# A nanobody against a helical face of NsrR

The site on NsrR, an HTH-type transcriptional regulator from Pseudomonadota, posed a problem of mixed chemistry. Its largely helical surface interleaves alanines and larger hydrophobic residues with lysines, arginines and carboxylates, so a binder had to cover the nonpolar patches without leaving nearby charges buried and unpaired. All structures here were computed, as was every verdict on whether a change strengthened, weakened or preserved binding; nothing was measured.

Target sequence: MRLTLHTDYAFRILMHLTANNESLSTIDQIAKIYNISKNHLVKVVNTLVKAGFVEAIRGKGGGLRLAFKPKEINLGAVVRATEPDFALVECFLPTNSCIISPTCGLKHIFNKAISNFLKELDSYNLHDLSLNKEKIAGIAKI

Starting nanobody (VHH): QVQLQESGGGLVQAGGSLRLSCAASGSISDLAIMGWYRQAPGKQREFVAISTAANNGYAGSVKGRFTISRDNAKNTVYLQMNSLEPEDTAVYYCNVLQGRNSYWGQGTQVTVSA

In silico complex, binder last:
Amino acid sequence: MRLTLHTDYAFRILMHLTANNESLSTIDQIAKIYNISKNHLVKVVNTLVKAGFVEAIRGKGGGLRLAFKPKEINLGAVVRATEPDFALVECFLPTNSCIISPTCGLKHIFNKAISNFLKELDSYNLHDLSLNKEKIAGIAKI
Amino acid sequence: QVQLQESGGGLVQAGGSLRLSCAASGSISDLAIMGWYRQAPGKQREFVAISTAANNGYAGSVKGRFTISRDNAKNTVYLQMNSLEPEDTAVYYCNVLQGRNSYWGQGTQVTVSA
Repeated sequence: MRLTLHTDYAFRILMHLTANNESLSTIDQIAKIYNISKNHLVKVVNTLVKAGFVEAIRGKGGGLRLAFKPKEINLGAVVRATEPDFALVECFLPTNSCIISPTCGLKHIFNKAISNFLKELDSYNLHDLSLNKEKIAGIAKI
Repeated sequence: QVQLQESGGGLVQAGGSLRLSCAASGSISDLAIMGWYRQAPGKQREFVAISTAANNGYAGSVKGRFTISRDNAKNTVYLQMNSLEPEDTAVYYCNVLQGRNSYWGQGTQVTVSA
């Protein structure tokens, strides 16, 4: 099981903004630091803005910042906003063709596994990530 | 489709209490994240409280005075507000995140007089 690149990049943006909360960061700056294509990064930023985690300040001297304090940005909420679904097997999909689907005990077990995965993430916020301000800010100075 | 309706707002004197309710029009998963936000005139919307499947969280300014709770059987989230201060005056908004979809209520006015 693998989370999407969309979610991976979303966390990189959020961690960067957490470490650099004293100023606005541009998409160009983040793209250069994390070696992410600008086009892909724009899509991820749009998702984060729509979900309410990031604020985009338009105009000259504009950029990105967190919409709320790091302690107020739940990790489980981010993953819900950036993942398309958590369909681990065919029978979670709208196009389910599994002939045993109505009575499948495996579907129940996987649903419980997904619930536990989300519940674990729900116990953390952006402040709980172990990256400290100085390490990320030192990387950005390079 | 989920529609949210906040209620329980009103005028209260400083030190008083109010209980806000937010009822959802449809079934809400036990895994949904529910929360309260507020916006005072001329200010940005700010976080108040969140209820997740794991725990509850609060803004520093309300911690110890406000309590979020939810009744999944009624598809309702509550905000118990005690020891209200004039600075708590705002429109309070309910938010539900279910899957990728984020739903917002229309808001309920809370006014705390000195």

Numbering runs sequentially along each chain and follows no antibody scheme. In the starting model, the binder's CDR1 lay against target A77, R80 and S115, CDR2 against K119, D122 and S123, and CDR3 against A77, R80, E83 and P84. The framework reached target E55, F68 and E72. Each step made replacements in the template, meaning the best design up to that point.

## The CDR2 flank and the target's E83–P84 loop

Step 1 made the replacement Y58->V in CDR2, where the tyrosine had no consistent contact with the target. It was predicted to destabilize the complex. The variant could not be placed reliably on NsrR, and the contacts did not explain why. The tyrosine may have supported the nanobody's own structure.

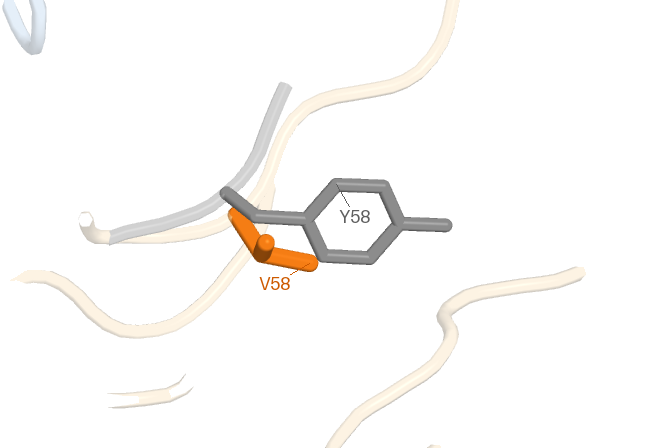
Y58->V, with the old side chain in gray and the new one in orange; target residues, blue in the close-ups, are too distant to appear here. Here and below, any dashes link polar atoms that lie close in one sampled model; the text follows the consensus of the predictions, so the two can differ.

Step 2, R100->V, changed a CDR3 arginine that rested against target E83 and P84. This variant was predicted to bind much more weakly, and no dependable binding mode emerged. A short, branched valine probably lacked both the reach and the positive charge that suited this acidic loop.

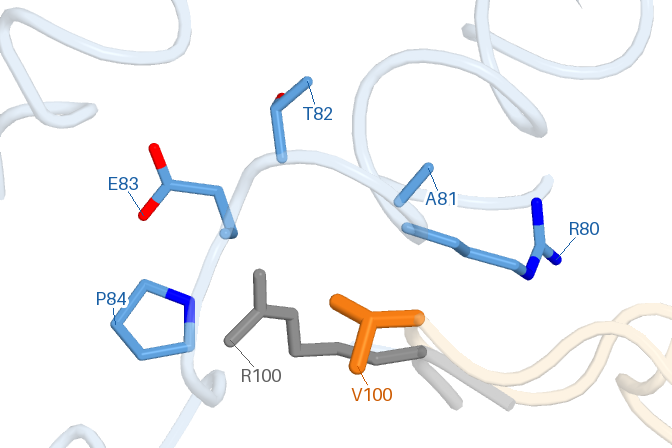
R100->V laid onto the template's pose, beside target R80, E83 and P84.

## The helices bearing target R80 and D122

Step 3 combined L31->F with A53->D. The CDR1 leucine touched target S115 and hydrogen-bonded through its backbone to R80, while the CDR2 alanine lay against target K119. The pair was expected to hurt, and the model left the binder's position uncertain. An aspartate could pair with K119 but might also be repelled by nearby D122, although this step could not separate the two replacements.

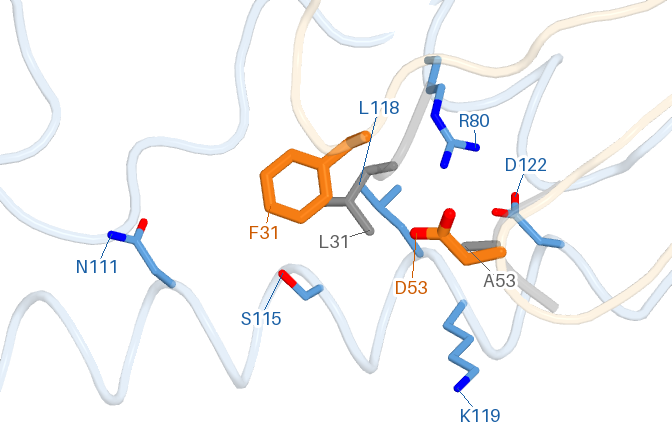
L31->F and A53->D superimposed on the template's pose, with target R80, S115, K119 and D122.

In step 4, L97->W enlarged a CDR3 leucine that sat on target A77 and R80. The replacement was predicted to be strongly deleterious. There were no trustworthy new contacts to inspect, but an indole may have been too bulky to lie so close to the helix.

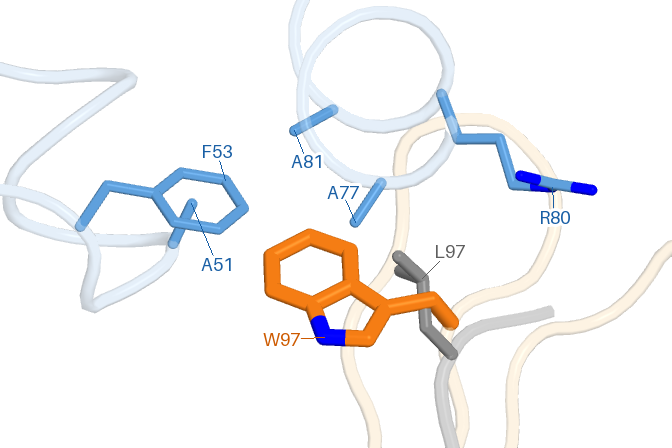
L97->W among target A51, F53, A77, R80 and A81.

Step 5 tried T52->V at a CDR2 threonine in contact with target D122. It was predicted to destabilize the complex severely, leaving no well-defined arrangement. Valine nearly matches threonine in shape but has a methyl in place of the hydroxyl, which suggested that the hydroxyl mattered beside the carboxylate.

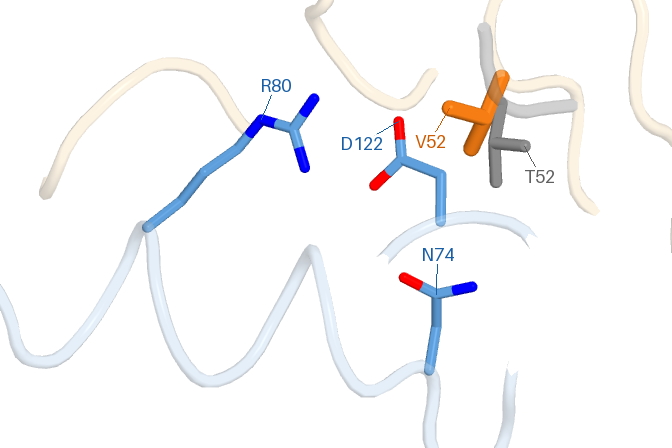
T52->V laid onto the template's pose, near target N74, R80 and D122.

Step 6 paired I50->N, at a CDR2 residue that only grazed target N74, with L97->R, at the leucine over target A77 and R80. Much weaker binding was predicted, without a reliable orientation. Both replacements removed hydrophobic surface, and the arginine would have brought a positive charge near R80. Either effect could have been responsible.

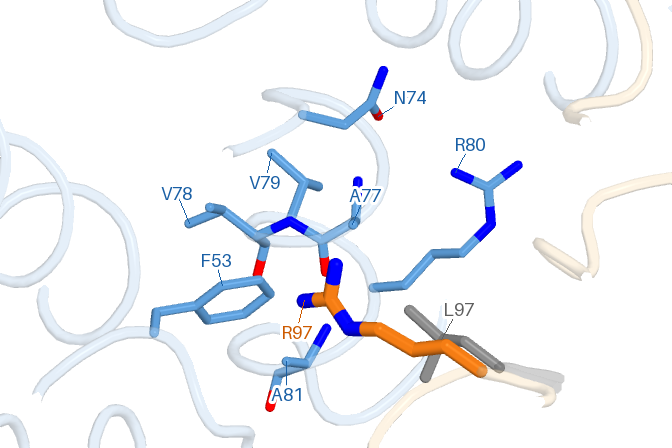
L97->R superimposed on the template's pose, with target F53, N74, A77, R80 and A81.

Step 7 introduced L31->W and N55->H. The leucine had contacted target R80 and S115, whereas the CDR2 asparagine merely brushed target D122 and S123. Together they were expected to hurt badly, and the binder found no convincing placement. One or both rings may have exceeded the available room.

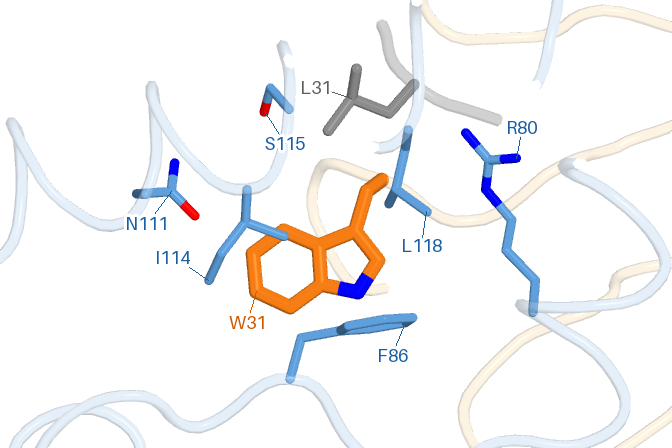
L31->W beside target R80, F86, I114, S115 and L118.

In step 8, T52->S trimmed the threonine on target D122, and A54->I enlarged an alanine lying against target K119, D122 and S123. The combination was predicted to be highly deleterious and gave no usable picture of the contacts. Serine kept the hydroxyl, so the loss may have come from the missing methyl, from isoleucine crowding the helix, or from both.

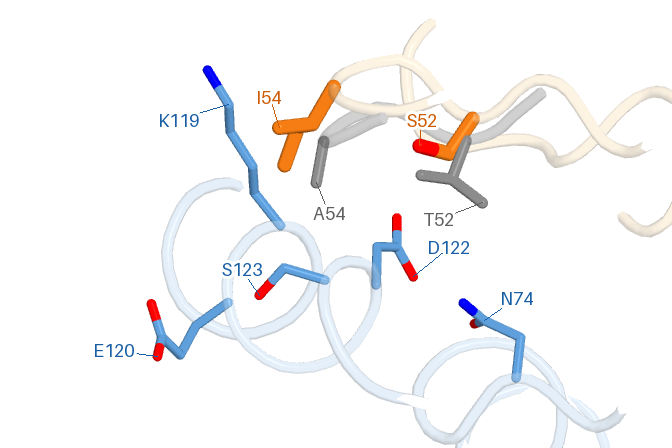
T52->S and A54->I laid onto the template's pose, near target N74, K119, D122 and S123.

Step 9 changed that same closely seated alanine with A54->Q and added N55->I at the fringe of target D122 and S123. The complex was predicted to be greatly destabilized, and its geometry remained unresolved. A second larger residue faring poorly at binder position 54 hinted at limited space, though neither had been tested alone.

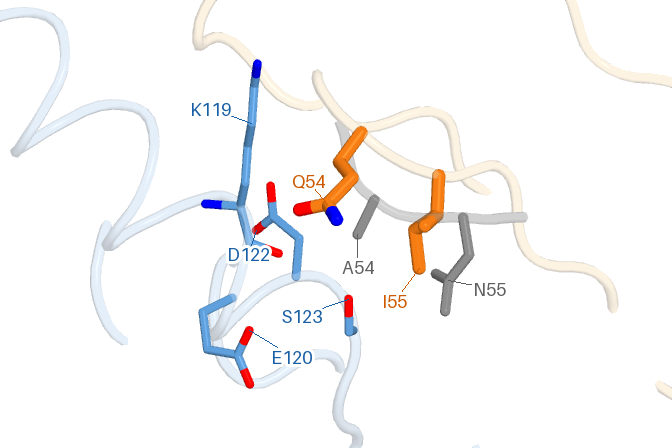
A54->Q and N55->I facing target K119, E120, D122 and S123.

Step 10 made I33->W, where the CDR1 isoleucine covered target A77 and R80, and A53->W, where the alanine met target K119. The variant was predicted to bind far more weakly and could not be positioned with confidence. Two indoles plausibly held the loops away from the helices. The starting design was still the template.

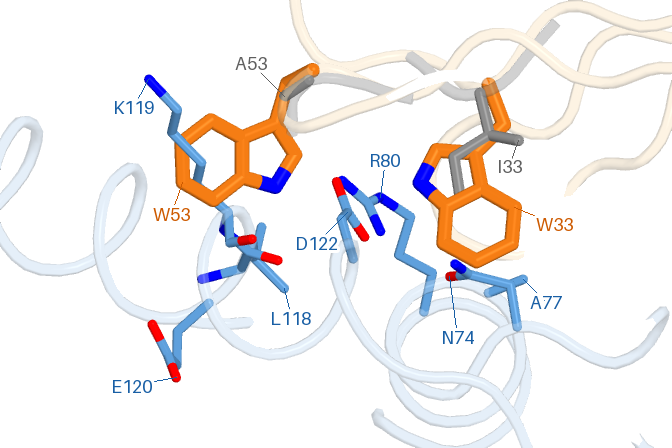
I33->W and A53->W superimposed on the template's pose, with target A77, R80, K119 and D122.

Step 11 combined L31->F, at the leucine touching target R80 and S115, with N55->V, at the asparagine skimming target D122 and S123. This pair was predicted to stabilize the complex greatly, and both replacements entered the template.

Binder F31 kept the backbone hydrogen bond to R80 and spread across target I114, S115 and L118, while V55 only grazed D122. CDR3 also adjusted: G99 formed a main-chain hydrogen bond with the backbone of target R80, R100 gained a hydrogen bond to target T4 and contact with H6, and L97 lost contact with R80. A phenyl ring covering a hydrophobic patch was an attractive explanation. However, F31 had also been present in step 3, so its partner replacement mattered, and it could not take the credit alone.

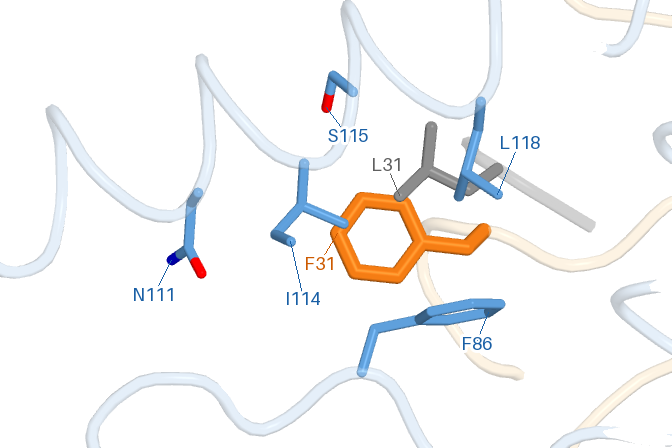
L31->F, with the old binder laid onto the new pose, beside target F86, I114, S115 and L118.

## The surface around target N74 and A77

Step 12 applied I33->Y and A59->Q to the new template. The isoleucine lay on target A77 and R80, and the CDR2 alanine scarcely reached target E72. The pair was expected to hurt considerably.

Binder Y33 kept the old contacts and added target N74, while Q59 stayed marginal. Around target D122, binder T52 gained a hydrogen bond and V55 a contact, but A53 lost its backbone hydrogen bond and A54 its contact. Framework F47 also came off target F68. The larger ring may have shifted the binder's seating, although its effect was not isolated.

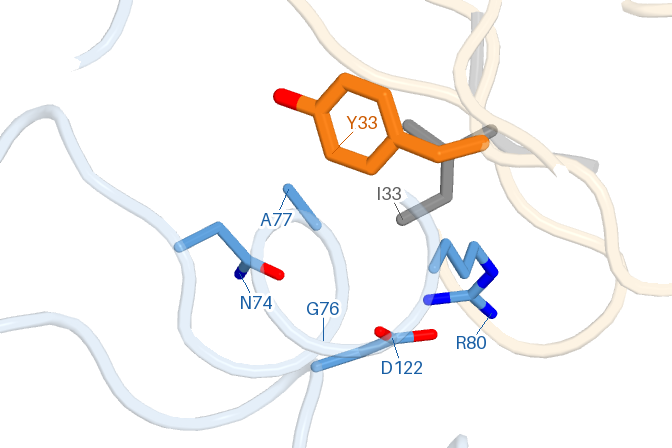
I33->Y near target N74, A77, R80 and D122.

Step 13, T52->N, returned to the threonine against target D122. Binding was predicted to be much weaker, and no credible arrangement of the complex resulted. Taken with valine and serine, this suggested that polarity alone was insufficient and that the position favored a hydroxyl on a compact, branched side chain.

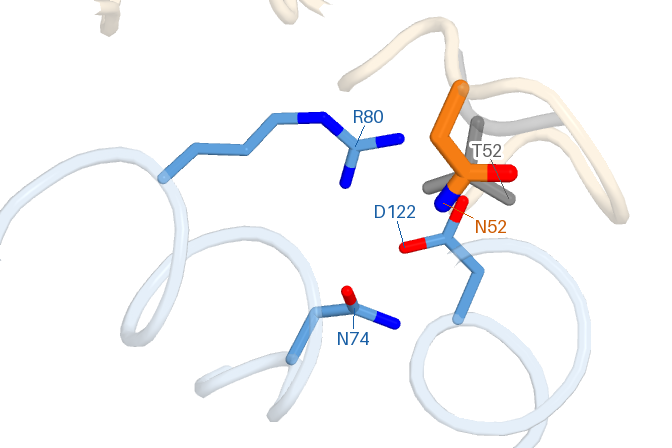
T52->N beside target N74, R80 and D122.

In step 14, I33->V removed one carbon from the side chain over target A77 and R80. The variant was predicted to bind more tightly and became the template. Valine retained both contacts. Binder T52 gained a hydrogen bond to target D122 and L97 reached target A51 and F53, while A54 let go of target S123. The smaller residue probably allowed the neighboring loops to settle closer, consistent with the poor showing of the variants carrying tryptophan or tyrosine here.

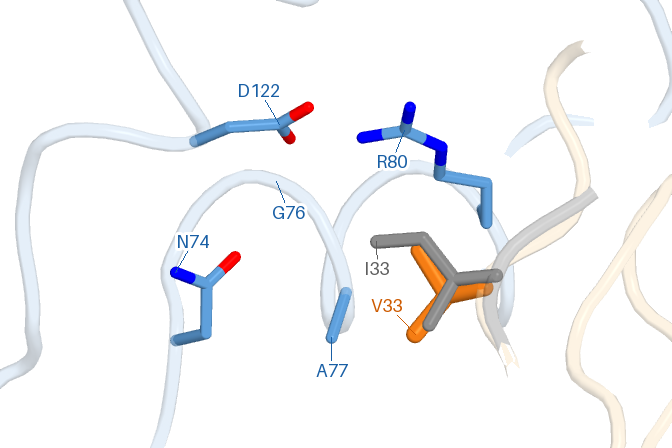
I33->V with target N74, G76, A77, R80 and D122.

Step 15 coupled V33->I, at the valine on target A77 and R80, with I50->L, at an isoleucine lightly touching target N74 and A77. This was predicted to be strongly deleterious. Binder I33 held the same contacts, and L50 now pressed on N74. Binder F31 exchanged target S115 for F86, and R100 lost target A81. Undoing the previous gain presumably explained part of the decline, but its size suggested that L50 added a cost of its own.

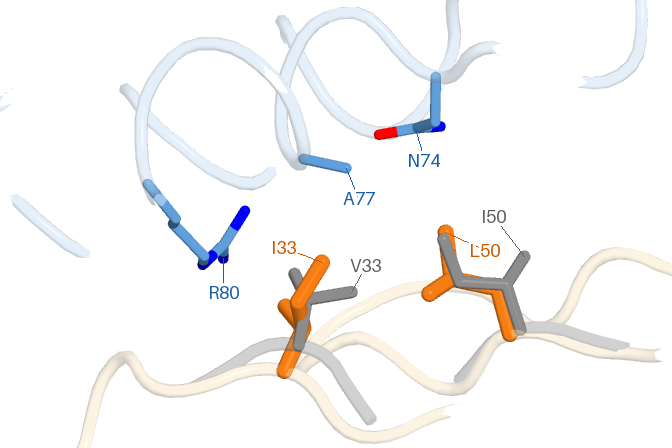
V33->I and I50->L facing target N74, A77 and R80.

## The CDR3 backbone beside target R80

Step 16 made G99->R at a glycine whose main chain hydrogen-bonded to that of target R80. The replacement was predicted to be neutral, and the template kept its glycine. Arginine preserved the same bond and added no contact, so the interaction seemed to depend on the backbone.

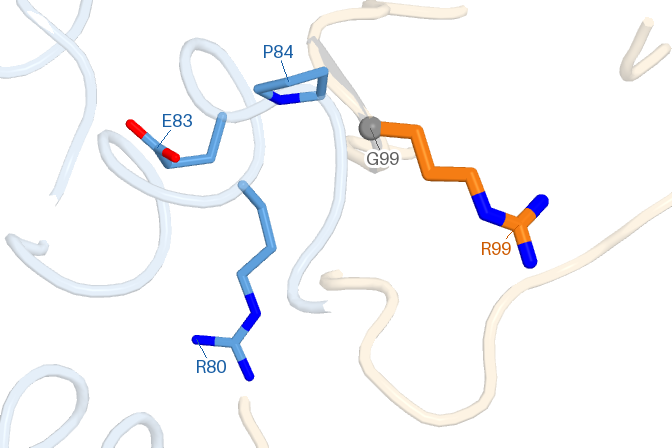
G99->R near target R80, E83 and P84.

## The whole interface

The best design was the template from step 14, carrying L31->F, I33->V and N55->V. It was predicted to bind far more tightly than the starting nanobody, with moderate confidence in the modelled interface.

Final nanobody: QVQLQESGGGLVQAGGSLRLSCAASGSISDFAVMGWYRQAPGKQREFVAISTAAVNGYAGSVKGRFTISRDNAKNTVYLQMNSLEPEDTAVYYCNVLQGRNSYWGQGTQVTVSA

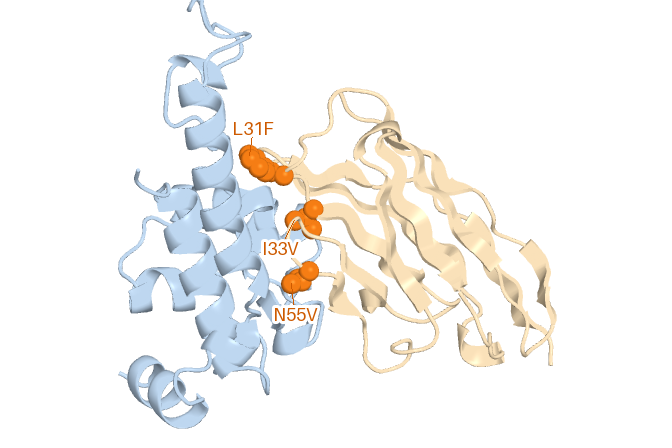
The final complex, with the target in pale blue, the binder in pale orange and the side chains that differ from the start as orange spheres.

In CDR1, the predictions favored phenylalanine at position 31 over target I114, S115 and L118, when accompanied by valine at CDR2 position 55, and a small branched hydrophobe at 33 over target A77 and R80. In CDR2 they favored threonine at 52, hydrogen-bonded to target D122, followed by alanines at 53 and 54 close to the helix.

In CDR3 they favored leucine at 97 on the nonpolar patch of target A51, F53, A77 and A81, and arginine at 100 spanning target T4, H6 and the stretch from R80 to P84. Position 99 contributed through its backbone. Binder Y37 and F47 on target F68, Q44 at target E55, and S102 and W104 at the backbone of target A51 and K50 completed the modelled interface but were never varied.

The predictions argued against tryptophan at binder position 97 and against giving up T52, Y58 or R100. On the less direct evidence of paired replacements, they also disfavored tryptophan at 31, bulky residues at 33, 53 or 54, aspartate at 53, arginine at 97 and changes to I50.